The target was the glycine cleavage system transcriptional repressor from Gammaproteobacteria. Its binding site spanned several strands, their loops and an adjoining helix, mixing exposed hydrophobic side chains with acidic ones. All structures and binding outcomes described here were computed, and none was observed experimentally.

Target sequence: MNRSSARTSSDNQLLIQTLTPSPRAPLLTLAKRIAEAGCNLADARVASIGADTSLTLLATGSWDAVAKLETALTKVARDEDVRLSFYRTGPREHHSHLLPYLIEVISADRPGILVKIIDFFDRRDIVIEQLSSLRYQAMQTGADMFQAQITIGIPAATHIAALRDDFLEFCDGLNLDAIMDPVKF

Starting sequence of the 70-residue helical minibinder: SRRRRRYALKRFVIDMQRAFRRQDIARIFEFLRELDRIGYDELRRAGIADETIRVLKREVEGFRRRHGLQ

Predicted structure:
């Protein structure tokens, strides 16, 4: 009949996204407005990408609290002179349990590394949950280097040792040095 | 096993490059001691990319020079 207030009070979700030059990122402003509207900031991603900061925030609350937040966000966009995207979204669908694995890759930098890695997992229907990469110059040589950290979700029925061997062989053929280990908590 | 050793060496190289990128001096010293025991030929046999090894050699050489090591 009634749902627990602690677990069910926030069944409406608003996804909020903005990209701004890094000194202007309105993270605190957005977090305050979410709370003031009566919503909970349930999830957040903050990342520096080039000269900009990407913010992706998930707010949860009652239908009315989310409606208040939508109105407040229109005002924040004007007052902070930033572009905000926001829309109502749903909870994540229930699917088979995925086992999180961390991939680390290094190599000399060259075009096309990321697309090849993404293709490897896409062809196998393996979800990439997070991906970050960095191009940098080695301190002594100035050599252009590439590094990536990728979290994947492996279906529990997968033969993980075989997948790892296939991935490592794939990387070896591309002169990429890589490992694939379970995520440690 | 040979497979397990190769994987451990790949992890070693990745971790060492991270220490250089972060300028983690204490970790670099630890990695240099282990690298002396392993040798670059073993890294090649483990399948570490030649370009990675060449960059690593130069980074190690520069670090040793900067810190008065030979």
């Amino acid at each position: 009949m009634n749902r627990s207030s602690a677990r069910t009070s926030s069944d409406n979700q608003l996804l909020i996204q903005t990209l701004t030059p890094s000194p202007r990122a309105p993270l605190l402003t957005l977090a305050k407005r979410i709370a003031e509207a009566g919503c909970n900031l349930a999830d957040a991603r903050v990342a520096s990408i080039g000269a900009d900061t990407s913010l992706t925030l998930l707010a949860t609350g009652s239908w009315d609290a989310v409606a208040k937040l939508e109105t407040a966000l229109t005002k924040v966009a004007r007052d902070e002179d930033v572009r905000l995207s926001f829309y109502r979204t749903g909870p994540r669908e229930h699917h088979s349990h995925l086992l999180p694995y961390l991939i680390e890759v290094i190599s000399a930098d060259r075009p096309g590394i990321l697309v090849k890695i993404i293709d490897f997992f896409d062809r196998r229907d393996i979800v990439i949950e997070q991906l970050s990469s960095l191009r940098y110059q080695a301190m002594q040589t100035g050599a252009d280097m590439f590094q990536a950290q990728i979290t994947i979700g492996i279906p529990a029925a997968t033969h993980i040792a075989a997948l790892r061997d296939d991935f490592l062989e794939f990387c070896d053929g591309l002169n990429l040095d890589a490992i694939m280990d379970p995520v440690k908590f | 096993s040979r497979r397990r050793r190769r994987y451990a060496l790949k992890r070693f190289v990745i971790d060492m490059q991270r220490a250089f990128r972060r300028q983690d001096i204490a970790r670099i010293f630890e990695f240099l001691r282990e690298l002396d025991r392993i040798g670059y030929d073993e890294l090649r046999r483990a399948g570490i990319a030649d370009e990675t090894i060449r960059v690593l050699k130069r980074e190690v050489e520069g670090f040793r020079r900067r810190h008065g090591l030979q």

Each mutant was compared with the parent, the best design up to that point, and its changes were discarded unless stated otherwise.

The first mutant combined Y7G and R58V. In the binder's first helix, Tyr7 lay against target Arg164, Leu168, Ile179 and Asp181, hydrogen bonding to Asp181 and the Met180 backbone; Arg58, in the fourth helix, touched target Thr141. Together the changes were predicted to impair binding. Val58 still reached Thr141, whereas Gly7 only grazed Ile179, making the missing ring the likelier cause, although neither change was isolated.

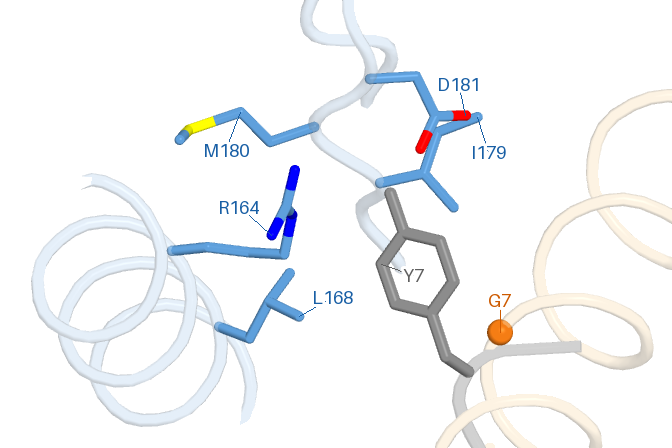
Y7G beside target Arg164, Leu168, Ile179, Met180 and Asp181, with the old side chain gray, the new one orange and target residues blue. Here and below, any dashes link polar atoms that lie close in one sampled model; only those that persist from model to model count as bonds in the text.

K10A removed a first-helix salt bridge to target Asp172. With this change, the modelled association seemed to deteriorate sharply. No reliable pose emerged, suggesting that the charge pair helped to anchor the helix.

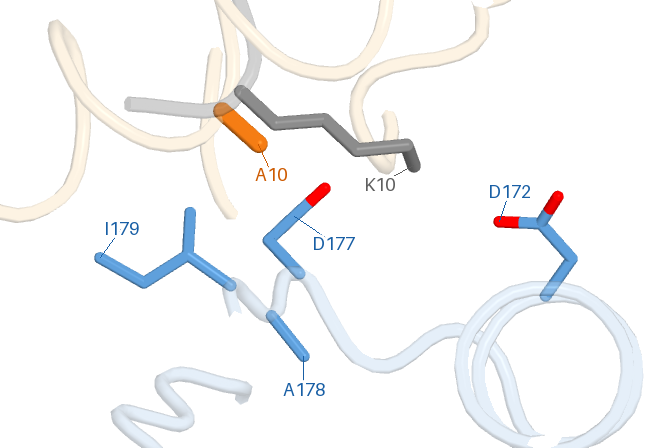
K10A near target Asp172, Asp177, Ala178 and Ile179.

Y7D exchanged the ring lying on target Leu168 and Ile179 for a short acid. When it was introduced, binding was predicted to weaken. Asp7 formed a salt bridge with target Arg164, which apparently could not replace the tyrosine's packing and hydrogen bonds.

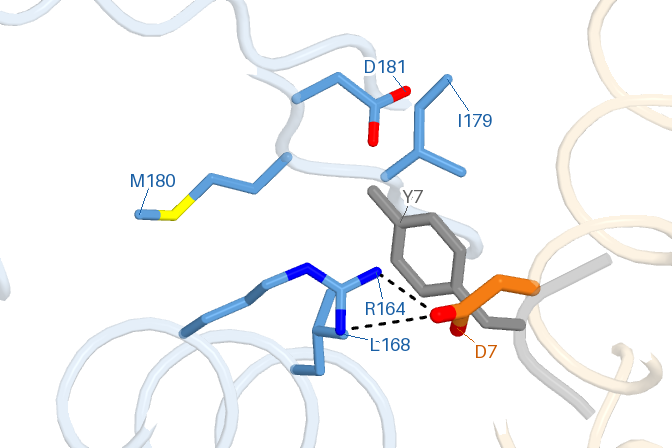
Y7D among target Arg164, Leu168, Ile179, Met180 and Asp181.

I25A and R65L altered residues of the second and fourth helices that had no stable contact with the target. The binder bearing both outperformed the parent in prediction and took its place. Neither new side chain engaged the target, although binder Arg66 now touched target Met139 and binder Arg21 left target Gln147. Any benefit was presumably indirect and could not be assigned to either change.

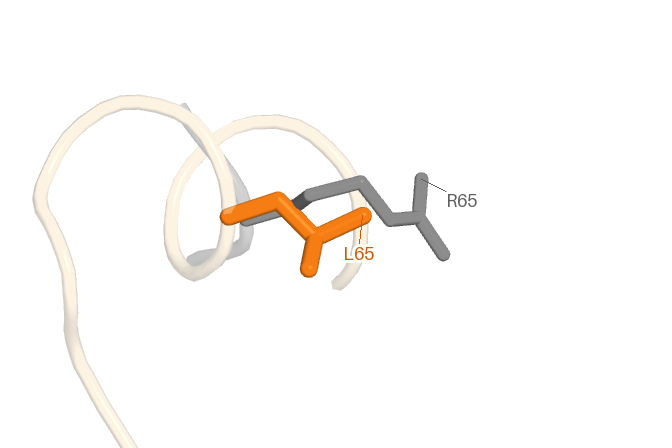
R65L, with no target residue close enough to be drawn.

R21K shortened a first-helix side chain that rested on target Leu134 and Tyr136. Predicted affinity decreased greatly. Lys21 touched Leu134 and Gln147 but not Tyr136. Since the charge was conserved, arginine's reach and flat guanidinium group, well suited to an aromatic neighbour, probably mattered.

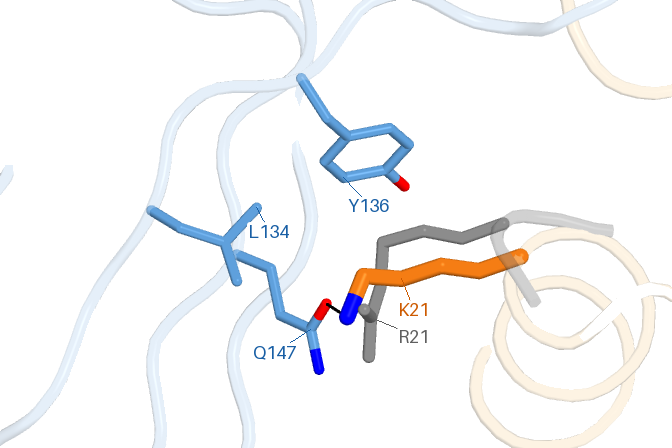
R21K beside target Leu134, Tyr136 and Gln147.

I14V and E59I came together. Ile14, in the first helix, contacted target Glu104, Ile106, Ala178 and Ile179, while Glu59, in the fourth, lay along target Ala138 to Gln140 and hydrogen bonded to the Met139 and Gln140 backbone. The pair was expected to impair binding severely. The complex could not be modelled with confidence; isoleucine could not have made glutamate's hydrogen bonds, but this mutant alone did not separate the two changes.

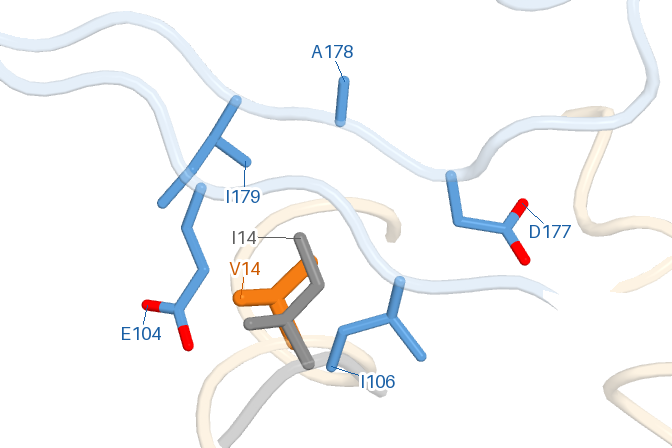
I14V near target Glu104, Ile106, Asp177, Ala178 and Ile179.

A49L enlarged a binder loop residue that touched target Asn175 and hydrogen bonded through its backbone to target Asp177. The computed association seemed to deteriorate drastically. No dependable pose was found, perhaps because leucine could not fit where the loop approached so closely.

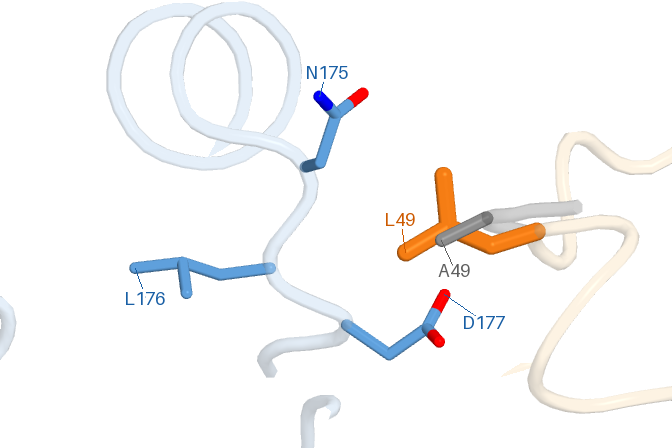
A49L beside target Asn175, Leu176 and Asp177.

Y7W placed a larger ring where tyrosine packed against target Leu168 and bonded to the Met180 backbone. Binding was predicted to become much weaker. Trp7 lost both interactions while retaining Arg164, Ile179 and the Asp181 hydrogen bond. Because glycine and aspartate had given up more at smaller cost, the indole's bulk may also have disturbed the fit.

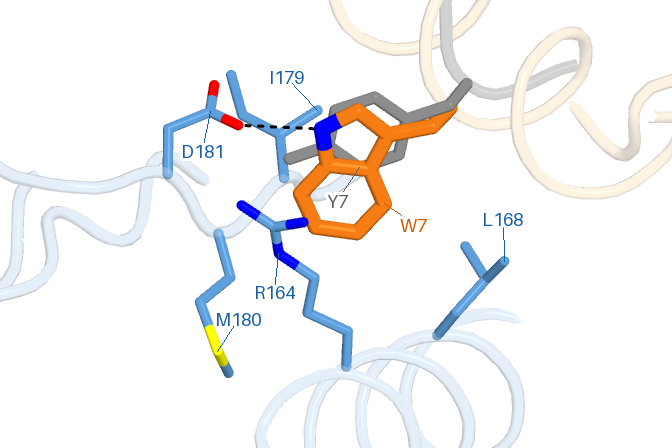
Y7W among target Arg164, Leu168, Ile179, Met180 and Asp181.

R18D reversed the charge of a first-helix residue paired with target Glu104. In prediction, this binder fell far short of the parent. Its placement was uncertain, as might follow from turning a salt bridge into a repulsion, with binder Asp15 already close to the same glutamate.

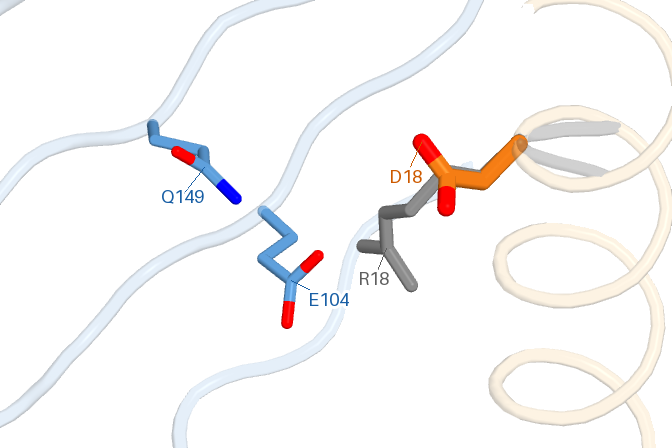
R18D laid onto the parent's pose, near target Glu104 and Gln149.

G47Y added a ring at a binder loop position that only brushed target Asp172 and Asp177. Predicted affinity increased, and the mutant became the parent. Tyr47 remained just as marginal to the interface, while binder Arg21 regained target Gln147. These contacts did not clearly explain the gain.

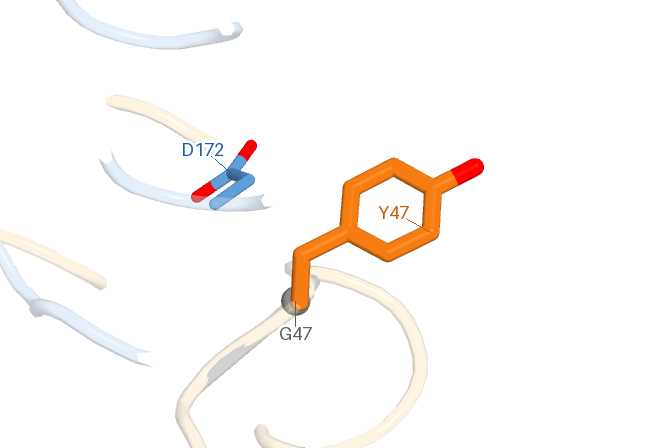
G47Y near target Asp172.

I53L and E61A changed fourth-helix residues lacking persistent target contacts. Together they made little difference to predicted binding. Both replacements also stayed clear of the target, consistent with their being tolerated.

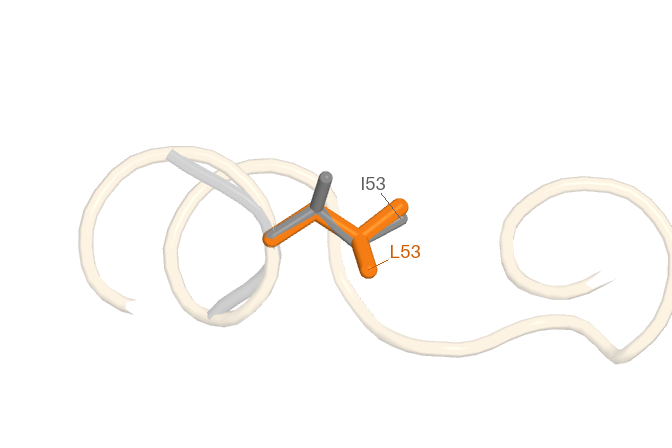
I53L, with no target residue within drawing range.

K10M substituted an uncharged chain of similar length for the lysine paired with target Asp172. The modelled association seemed to deteriorate markedly. Met10 settled against target Asp177 and Ile179 instead. With the alanine result, this suggested that the position needed its charge, for which added packing was no substitute.

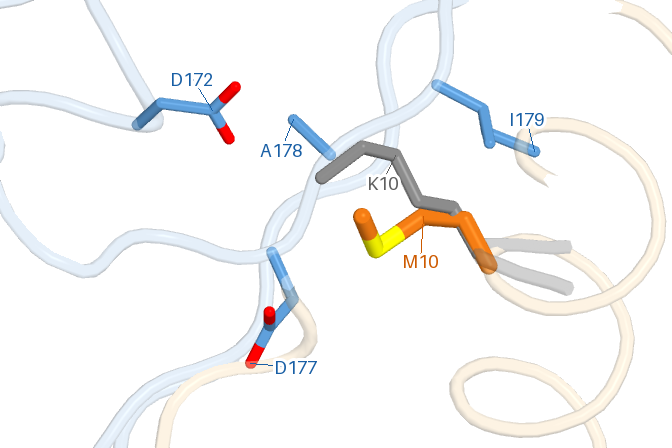
K10M near target Asp172, Asp177, Ala178 and Ile179.

V55L lengthened a fourth-helix side chain resting on target Met145. Once it was introduced, binding was expected to weaken substantially. Leu55 kept Met145 and reached target Ala143, while binder Glu59 gained a hydrogen bond to the target's Thr141 backbone and binder Arg21 lost target Gln147. The extra bulk may have shifted a closely fitted helix, so more contact did not mean a better fit.

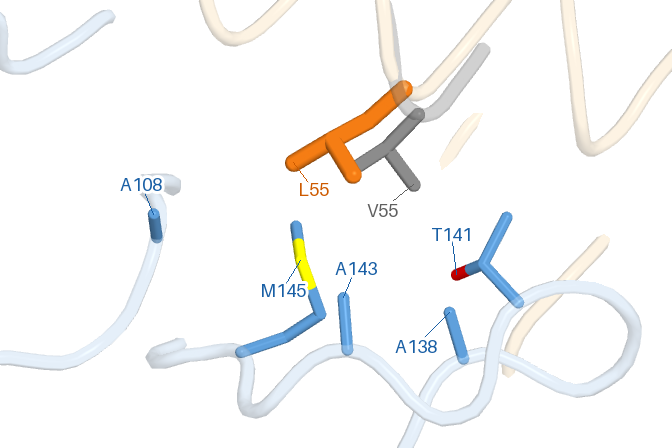
V55L among target Ala108, Ala138, Thr141, Ala143 and Met145.

R66P replaced a residue late in the fourth helix that touched target Met139. This binder was predicted to perform like the parent. Pro66 made no lasting contact, implying that the interaction was dispensable and that a helix breaker was tolerable so near the terminus.

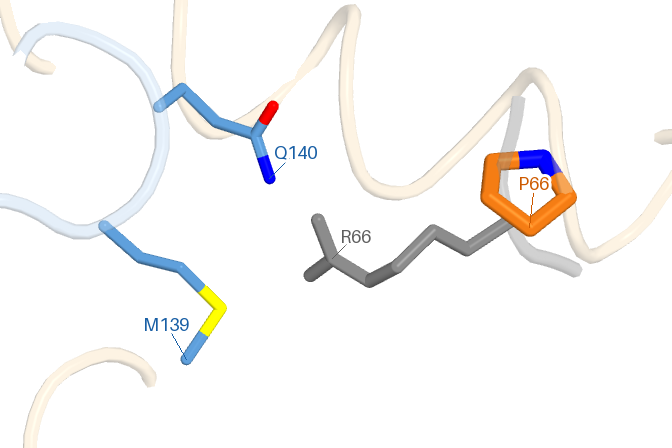
R66P near target Met139 and Gln140.

R21D put an acid in place of the arginine then lying on target Tyr136 and Gln147. Computed affinity decreased steeply. No convincing pose remained; like lysine, aspartate lacked the long reach and guanidinium group that this surface appeared to favor.

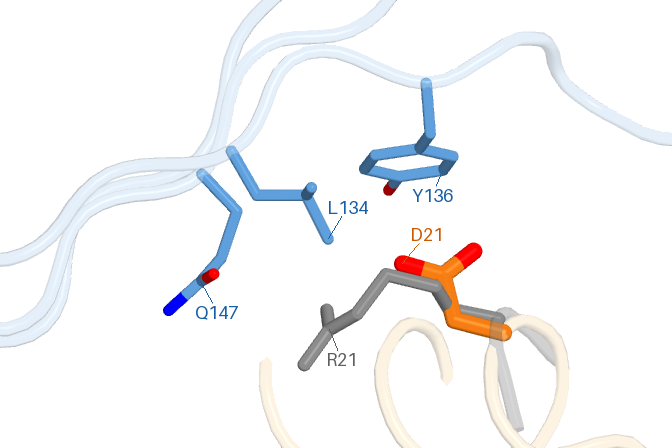
R21D laid onto the parent's pose, beside target Leu134, Tyr136 and Gln147.

Q17M changed a polar first-helix residue that leaned on target Ile106. It was predicted to improve binding, and was carried forward. Met17 kept the same partner, and its flexible, nonpolar chain presumably suited the isoleucine better than an amide had.

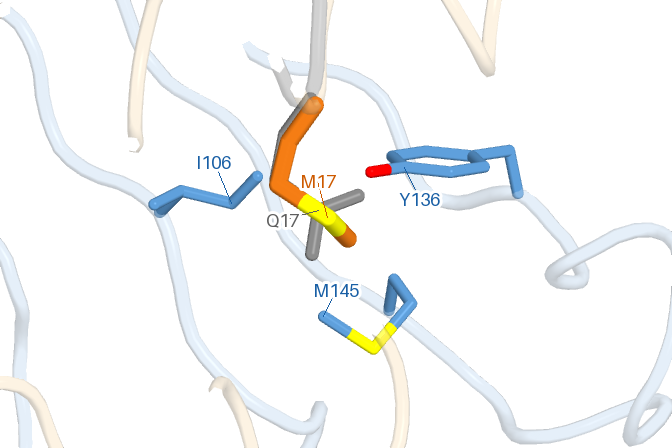
Q17M beside target Ile106, Tyr136 and Met145.

R66E reversed the charge of the binder residue touching target Met139. The predicted association seemed to hold. Glu66 merely skimmed target Gln140, again indicating that this position contributed little.

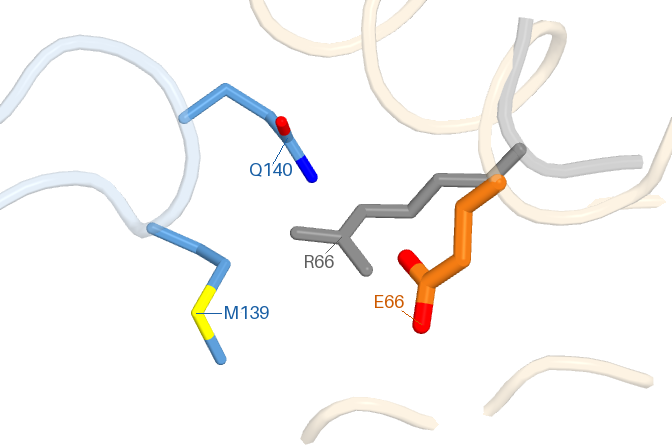
R66E near target Met139 and Gln140.

I14V, made alone, trimmed the side chain then contacting target Glu104, Ala178 and Ile179. Binding was predicted to stay about the same. Val14 exchanged Ala178 for Ile106, and binder Arg21 gained a salt bridge to Glu104. This tolerance pointed to E59I as the main liability in the earlier pair, although the parent had since changed.

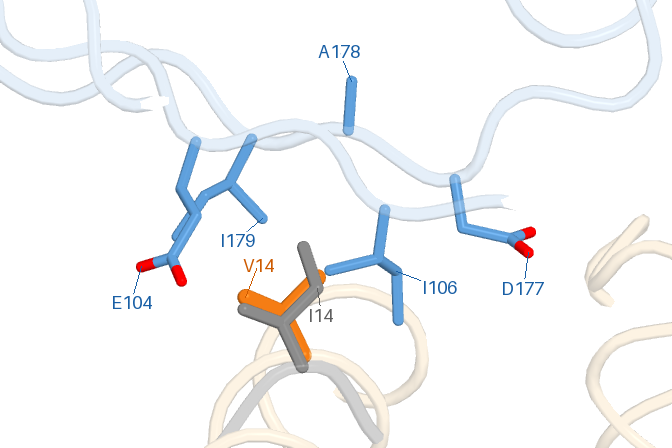
I14V among target Glu104, Ile106, Asp177, Ala178 and Ile179.

The best design carried Q17M, I25A, G47Y and R65L. It was predicted to bind far better than the starting design, with a confidently modelled interface.

Final sequence: SRRRRRYALKRFVIDMMRAFRRQDAARIFEFLRELDRIGYDELRRAYIADETIRVLKREVEGFRLRHGLQ

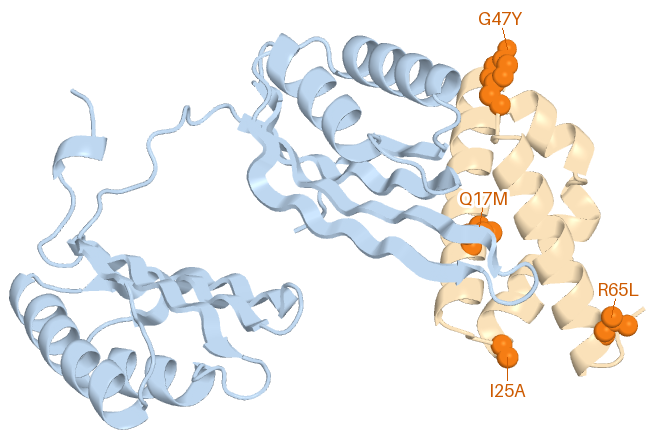
The final complex, with the target pale blue, the binder pale orange and side chains differing from the start shown as orange spheres.

Overall, the predictions favored a binder whose first helix met the target's acids with positive charges, notably Lys10 at Asp172 and Arg18 at Glu104. They favored tyrosine at binder position 7, packed on target Leu168 and Ile179 with its hydrogen bonds intact, and arginine at 21, against target Tyr136. The target's hydrophobic strand surface suited methionine at binder position 17 and either isoleucine or valine at 14. Elsewhere, the models preferred compact Ala49 and Val55, facing target Asn175 and Met145 respectively, and probably needed Glu59 to bond to the target loop's backbone. Binder position 66 was permissive, and some gains arose at or beyond the edge of the interface without a clear explanation. The changes to avoid, by these predictions, were removing or reversing the charges at 10 and 18, replacing Tyr7 or Arg21 even with similar residues, and adding bulk at 49 or 55.